# Mutating a nanobody against a Rhizophagus exonuclease domain-containing protein

The target is an exonuclease domain-containing protein from Rhizophagus, possibly just one domain of it.

Target sequence: MSIKEPLVWIDCEMTGLDIKNDHIIEVAVLITDGDLNIIAEGPDFVIHQSKEVMDGMGDWCKKHHGESGLTSAVLDSNITTSEASNQIIEFLKKHIPKSKVAPLAELLTLVL

The binder is a nanobody, numbered sequentially along its chain.

Starting sequence: EVQLVESGGGLVQAGGSLRLSCVASGIIDSNGARAWYRQPPGNERDWVATIFRRLILYADSVKGRFTVSRDNAKNTLYLQMNSLEPEDTATYYCWDVRNEIWGQGTLVTVSS

This is the structural model for those sequences.
């Protein structure tokens, strides 16, 4: 039985605020129904980026992500953007109707 | 092992305020989804609010009166309840979504 009017909540951390030129370094997903009851918490992926990318961040990002430990986790991660995207899509397929997955999968491909 | 312990409940007059706490032990992901639920006497458990990373969601019945916050240094989730009404009388539970663990609950009684 499919979830009636599911909502998918996606939160990302990035190397900066420029969607075209900055990279996503962490992505996490939550699914609720239309009344906001929690259906499932998806994976929280720290996505690998090179030291060159991380060193190229602005001062605020370097400080913020360094202090939170995210920079270290990004450098140590073995998870690629493609792997994160695929696993998020598989998570969505388990919990929401097939007709609603395709538009979200397309959006994730554009963002990731 | 993961445990959640709620506190701060008590008896309060209508219009009053209380702050509930939920202390987590053994939980590694401080940014994971965590929620407040409440169970009025003789009724089913109702969703109150959810925090997931930077996202905070509220049930319509509490929106504007209740505020969720968290202190990651103390592994503590808070529920600030203002403008309390008799229908807010319930046992309030903290829920960790990923670990599927409830706390023991803390009773809030709002007198007219």
């Amino acid at each position: 039985m499919s979830i009636k009017e599911p909502l998918v909540w996606i939160d990302c951390e990035m190397t900066g605020l420029d969607i075209k030129n900055d990279h996503i370094i962490e992505v996490a997903v939550l699914i609720t129904d239309g009344d906001l009851n929690i259906i499932a918490e998806g994976p929280d992926f720290v996505i690998h980026q090179s030291k060159e990318v991380m060193d190229g961040m602005g001062d605020w990002c370097k400080k913020h992500h360094g202090e939170s430990g995210l920079t270290s986790a990004v450098l140590d991660s073995n998870i690629t953007t493609s792997e994160a995207s695929n696993q998020i899509i598989e998570f969505l397929k388990k919990h929401i109707p097939k007709s609603k997955v395709a538009p979200l999968a397309e959006l994730l491909t554009l963002v990731l | 092992e993961v445990q959640l312990v709620e506190s701060g409940g008590g008896l309060v007059q209508a219009g009053g305020s209380l702050r509930l706490s939920c202390v987590a032990s053994g939980i590694i992901d401080s940014n994971g989804a965590r929620a407040w639920y409440r169970q009025p006497p003789g009724n089913e458990r109702d969703w109150v609010a959810t925090i997931f990373r930077r996202l905070i969601l509220y049930a319509d019945s509490v929106k504007g009166r209740f505020t969720v916050s968290r202190d990651n240094a103390k592994n503590t989730l808070y529920l600030q309840m203002n403008s309390l009404e008799p229908e807010d009388t319930a046992t309030y539970y903290c829920w960790d979504v990923r670990n599927e663990i409830w706390g023991q609950g803390t009773l809030v009684t709002v007198s007219s």

The target's site spans strand residues W9 to E13, E26, A28 to L30 and E41 to D44, plus the loop from D35 to I38. It mixes hydrophobic and acidic side chains.

All structures and binding effects here are a model's estimates, not measurements. Each step mutates the reference, meaning the best design up to that point.

## Step 1: F52G, R53Y and R54K

In CDR2, F52 rests against target A28, V29, L30 and E41. R53 forms salt bridges with target D11, E13, E26 and D44, and R54 with D11 and E13. With all three changed, the predicted hold is far looser. No reliable pose emerges. Losing both a ring and charge pairing may explain this, but the effects cannot be separated.

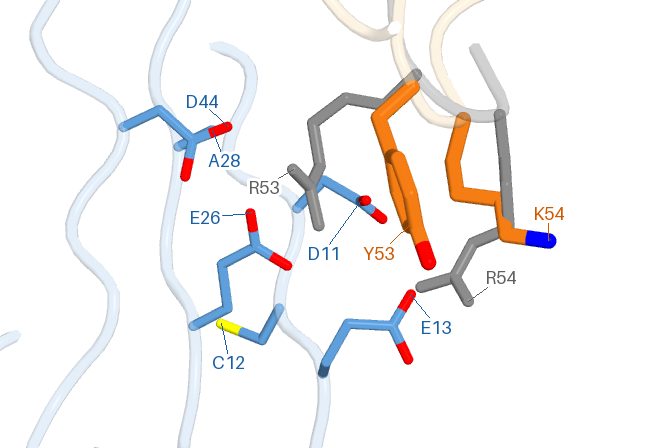
R53Y and R54K overlaid on the reference pose near target D11, E13 and E26, with old side chains gray, new ones orange and target residues blue. These views use one predicted model apiece and draw its polar contacts as dashes; the discussion ignores those that don't recur across predictions.

## Step 2: A33E

A33 in CDR1 lies against target E41 and hydrogen-bonds to it through the backbone. Glutamate here is predicted to be highly unfavorable for binding. The model cannot place the binder with confidence, plausibly because a larger, negative side chain crowds and repels E41.

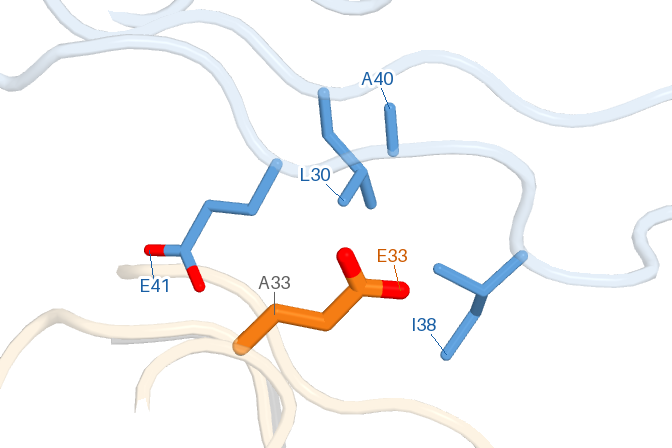
A33E overlaid on the reference pose near target L30, I38 and E41.

## Step 3: R53H

Besides its salt bridges, R53 presses against target D11, E26 and A28. Histidine yields a binder expected to grip about as firmly as the reference. H53 keeps that packing and hydrogen-bonds to D44, which may offset the lost salt bridges. The reference keeps arginine.

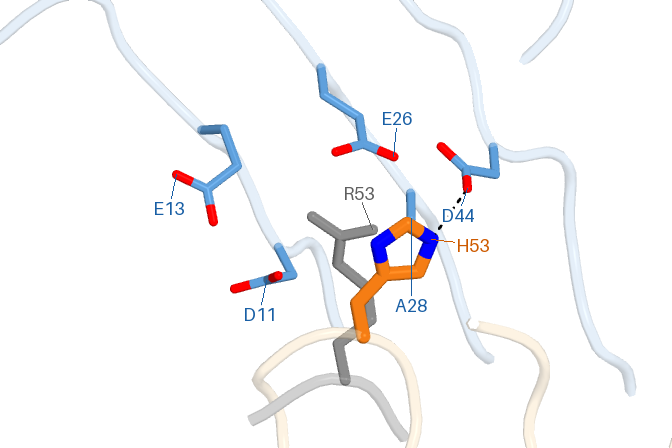
R53H with target D11, E26, A28 and D44.

## Step 4: A35I

A35 in CDR1 only grazes target I38. Placing isoleucine here shifts predicted binding sharply for the worse. The pose becomes uncertain, perhaps because a branched side chain does not fit.

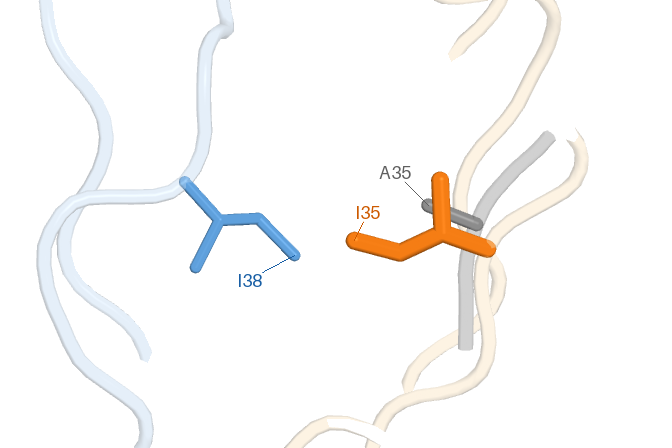
A35I beside target I38.

## Step 5: F52V

The binder's F52 ring covers target A28 to L30. When valine is modeled instead, the complex is greatly destabilized. No dependable pose remains, suggesting that valine is too small to cover this hydrophobic patch.

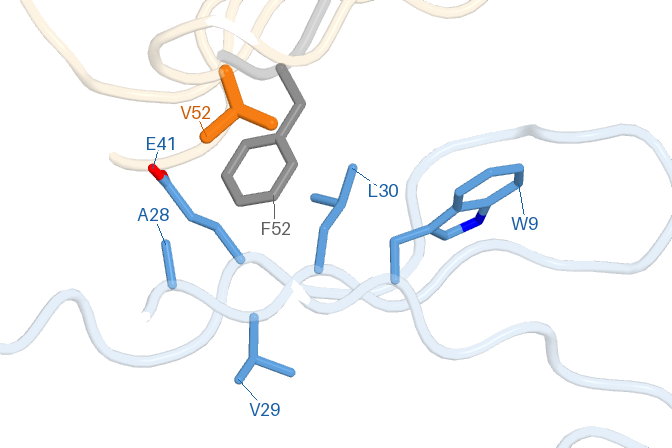
F52V with target A28, V29, L30 and E41.

## Step 6: A33H, R53Y and R98H

Binder A33 touches target E41, and R53 faces the acidic cluster. R98 in CDR3 forms a salt bridge with E41 and a hydrogen bond to the target's G42 backbone. After these mutations, the predicted hold is much looser. The binder finds no convincing placement, possibly through lost positive charge and crowding at position 33.

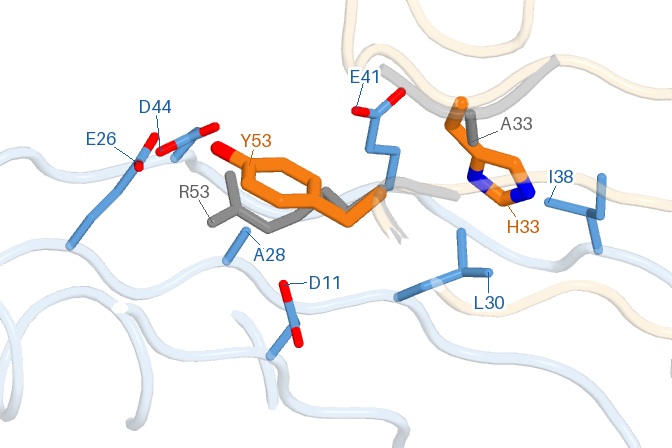
R53Y and A33H overlaid on the reference pose near target D11, E26 and E41.

## Step 7: L57V

L57 in CDR2 nestles against target W9 and L36. The computed effect of valine is unfavorable for binding. The pose is unreliable, and the shorter side chain probably struggles to reach both partners.

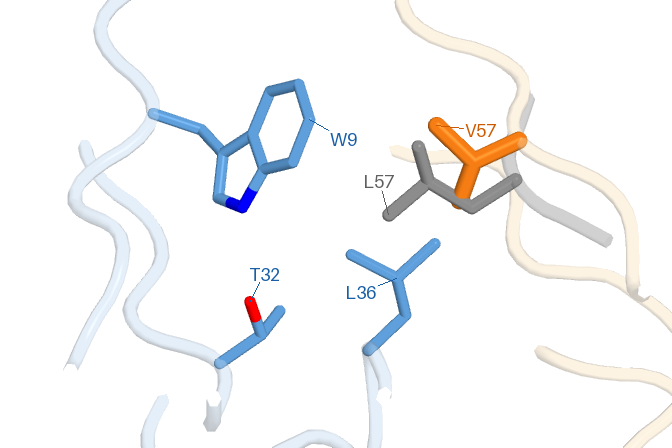
L57V with target W9, T32 and L36.

## Step 8: T50N

T50 in CDR2 leans on target I38. Asparagine gives a binder predicted to grip more firmly. N50 keeps that contact and hydrogen-bonds to the target's L36 backbone, while binder framework residue Y37 gains a hydrogen bond to target N37. These bonds likely secure the target loop. T50N joins the reference.

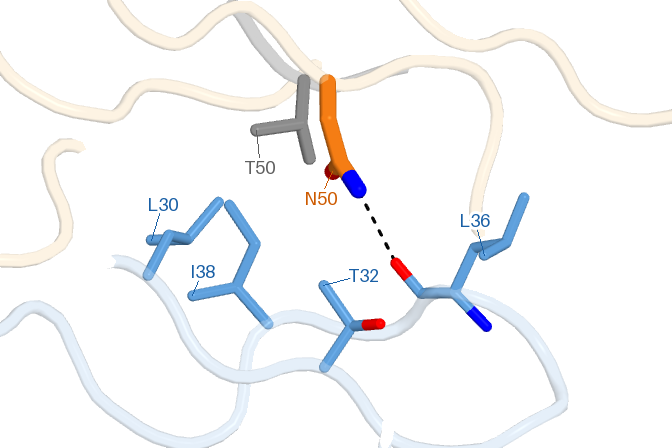
T50N with target L30, L36 and I38.

## Step 9: D29N

D29 in CDR1 sits near the like charges of target E41 and D44. Asparagine leaves predicted binding roughly where it was. N29 merely brushes E41, so the repulsion presumably costs little. D29 stays.

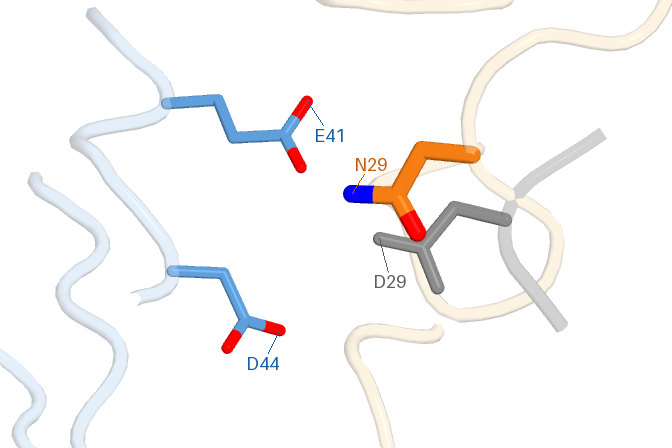
D29N with target E41 and D44.

## Step 10: F52W, L57M and E100K

Binder F52 covers target A28 to L30 and E41, L57 meets W9 and L36, and E100 in CDR3 has no lasting contact. Modeled together, these mutations stabilize the complex. W52 gives up E41 but reaches W9 and D11, M57 keeps leucine's partners, and K100 makes no steady contact. Binder R53 loses its E13 salt bridge. The larger ring is a plausible contributor, though no mutation is isolated. All three are carried forward.

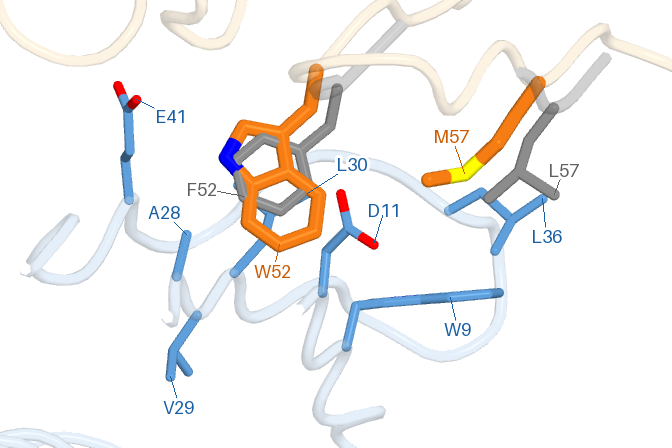
F52W and L57M with target W9, D11, A28, L30 and L36.

## Step 11: L55I

L55 in CDR2 lies against target W9. With isoleucine, the predicted hold is tighter. I55 contacts D11 instead, and binder V97 loses touch with target E41. These contacts do not readily explain the gain. L55I enters the reference.

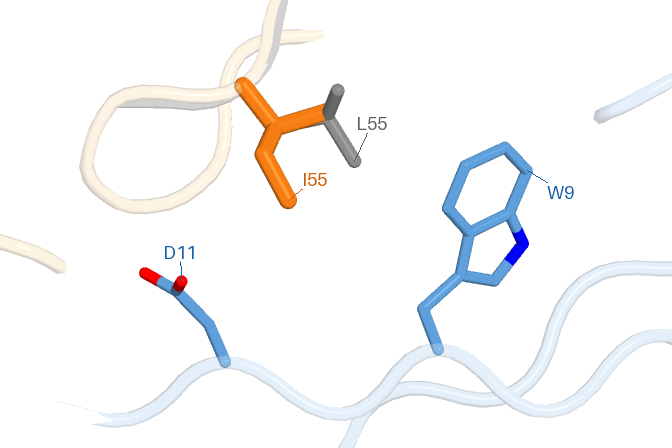
L55I with target W9 and D11.

## Step 12: R54T

Binder R54 pairs with target D11 and E13 and hydrogen-bonds to the C12 backbone. Threonine is predicted to be about neutral for binding. T54 makes no persistent contact, so arginine's bonds may add little, perhaps because water competes for them. R54 is retained.

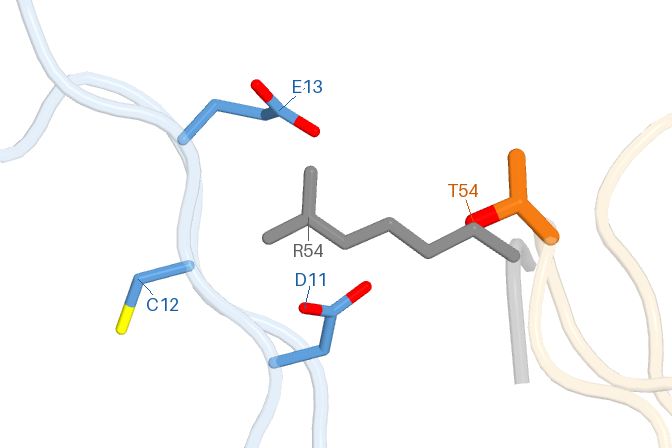
R54T with target D11, C12 and E13.

## Step 13: R34K, N50L and R53N

R34 in CDR1 skims target I38, binder N50 bonds to the L36 backbone, and R53 pairs with D11, E26 and D44. This variant is expected to grip far less firmly than the reference. Its pose is unresolved. Leucine cannot make asparagine's side-chain hydrogen bond, and N53 has no charge, so either could contribute.

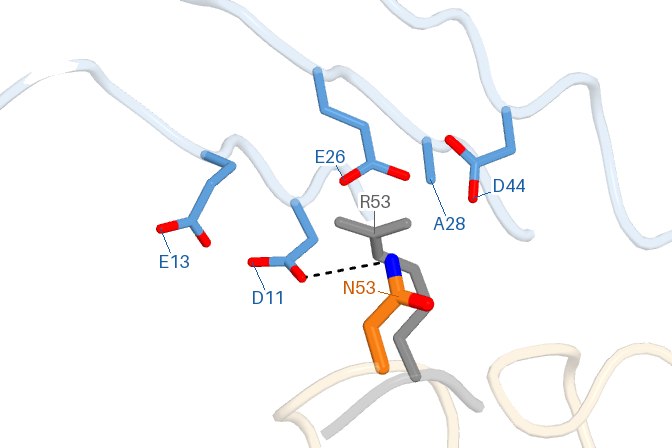
R53N with target D11, E26 and D44.

## Step 14: A33N, W52I and M57V

Binder A33 adjoins target E41, W52 spans W9 to L30's hydrophobic patch, and M57 meets W9 and L36. Placed in the reference, these mutations shift predicted binding very unfavorably. No trustworthy pose appears. The result echoes earlier losses from enlarging position 33 or shrinking 52 or 57, without singling one out.

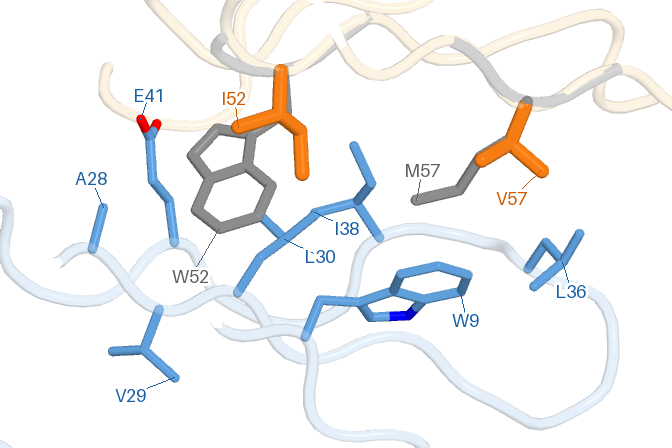
W52I and M57V overlaid on the reference pose near target W9, L30 and L36.

## Step 15: D29Y, N50T and R53H

Binder D29 sits near target E41, N50 holds the L36 backbone, and R53 engages the acidic cluster. When all three mutations are modeled, the complex is strongly destabilized. Y29 and H53 both hydrogen-bond to target D44, but R53's salt bridges disappear, along with the bonds from binder positions 50 and 37 to the loop. Undoing step 8 probably explains part of the loss.

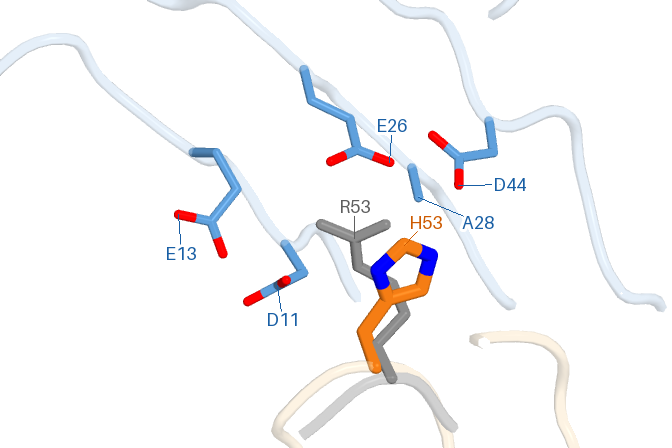
R53H with target D11, A28 and D44.

## Step 16: I55T

Binder I55 rests against target D11. With threonine, the predicted hold is looser. T55 keeps no steady contact, suggesting that this position needs more nonpolar bulk.

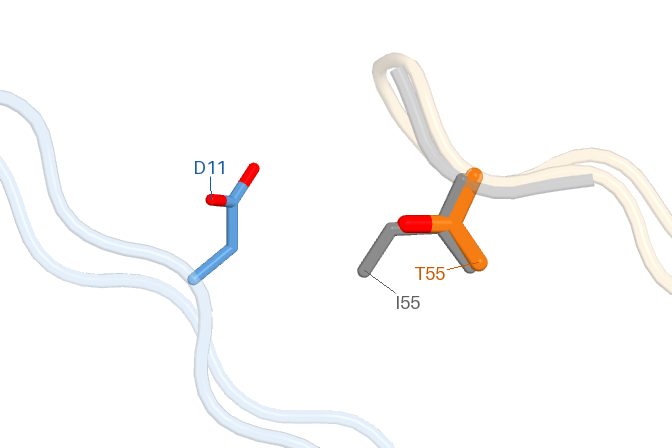
I55T beside target D11.

## Step 17: R53N

Binder R53 lies along target D11 and A28 and pairs with D11, E26 and D44. Asparagine alone is computed to be unfavorable for binding. N53 makes only a hydrogen bond to D11. Since histidine was tolerated in the starting design, lost packing may matter alongside lost charge. The drop is smaller than in step 13, implicating that step's other mutations too.

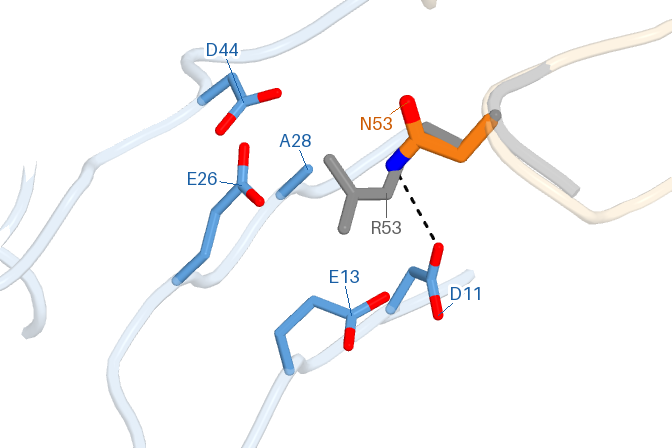
R53N with target D11, E26, A28 and D44.

## Step 18: G32P, M57V and R98F

G32 in CDR1 lightly contacts target E41, binder M57 meets W9 and L36, and R98 binds E41 and G42. The resulting binder is predicted to grip much less firmly. The model settles on no clear pose. Proline may strain the loop, valine shortens the reach, and phenylalanine cannot form a salt bridge, but their shares are unknown.

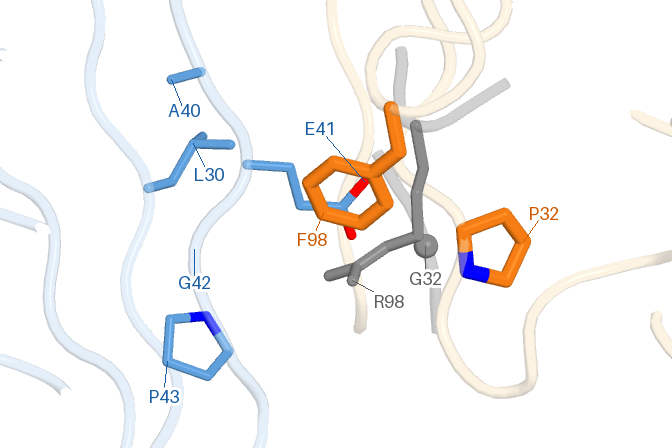
R98F and G32P overlaid on the reference pose near target E41, G42 and P43.

## The resulting design

The best design is the one from step 11, carrying T50N, F52W, L55I, L57M and E100K. Its interface is confidently modeled, and it is predicted to bind far better than the start.

Final sequence: EVQLVESGGGLVQAGGSLRLSCVASGIIDSNGARAWYRQPPGNERDWVANIWRRIIMYADSVKGRFTVSRDNAKNTLYLQMNSLEPEDTATYYCWDVRNKIWGQGTLVTVSS

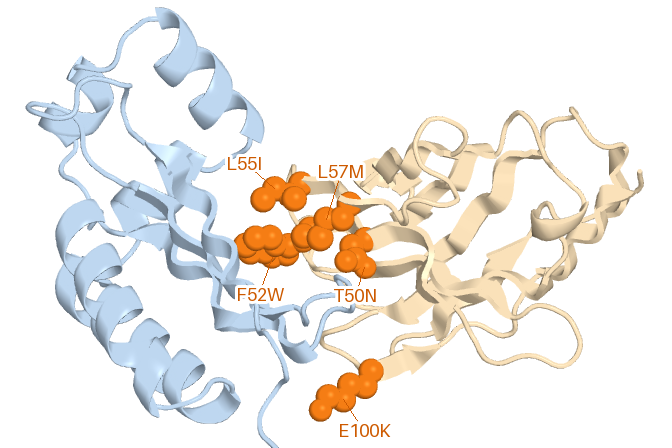
The final complex, with the target pale blue, the binder pale orange and side chains that differ from the start as orange spheres.

## What this target wants from a binder

The predictions favor a CDR2-centered interface. Binder position 52 needs a large aromatic over target A28 to L30, and 57 needs leucine or methionine to reach W9 and L36. Isoleucine does best of the residues tried at 55. Asparagine at 50 bonds to the target loop, supported by binder Y37, while framework W47 rests on target L36.

At the target's acidic cluster, the predictions favor arginine at binder position 53, with histidine comparable in the starting design. R98 pairs with target E41, though it was never changed alone. Positions 54 and 29 appear more tolerant.

They favor keeping alanine at binder positions 33 and 35. Avoid glutamate at 33, isoleucine at 35, valine at 52 or 57, asparagine at 53 and threonine at 55.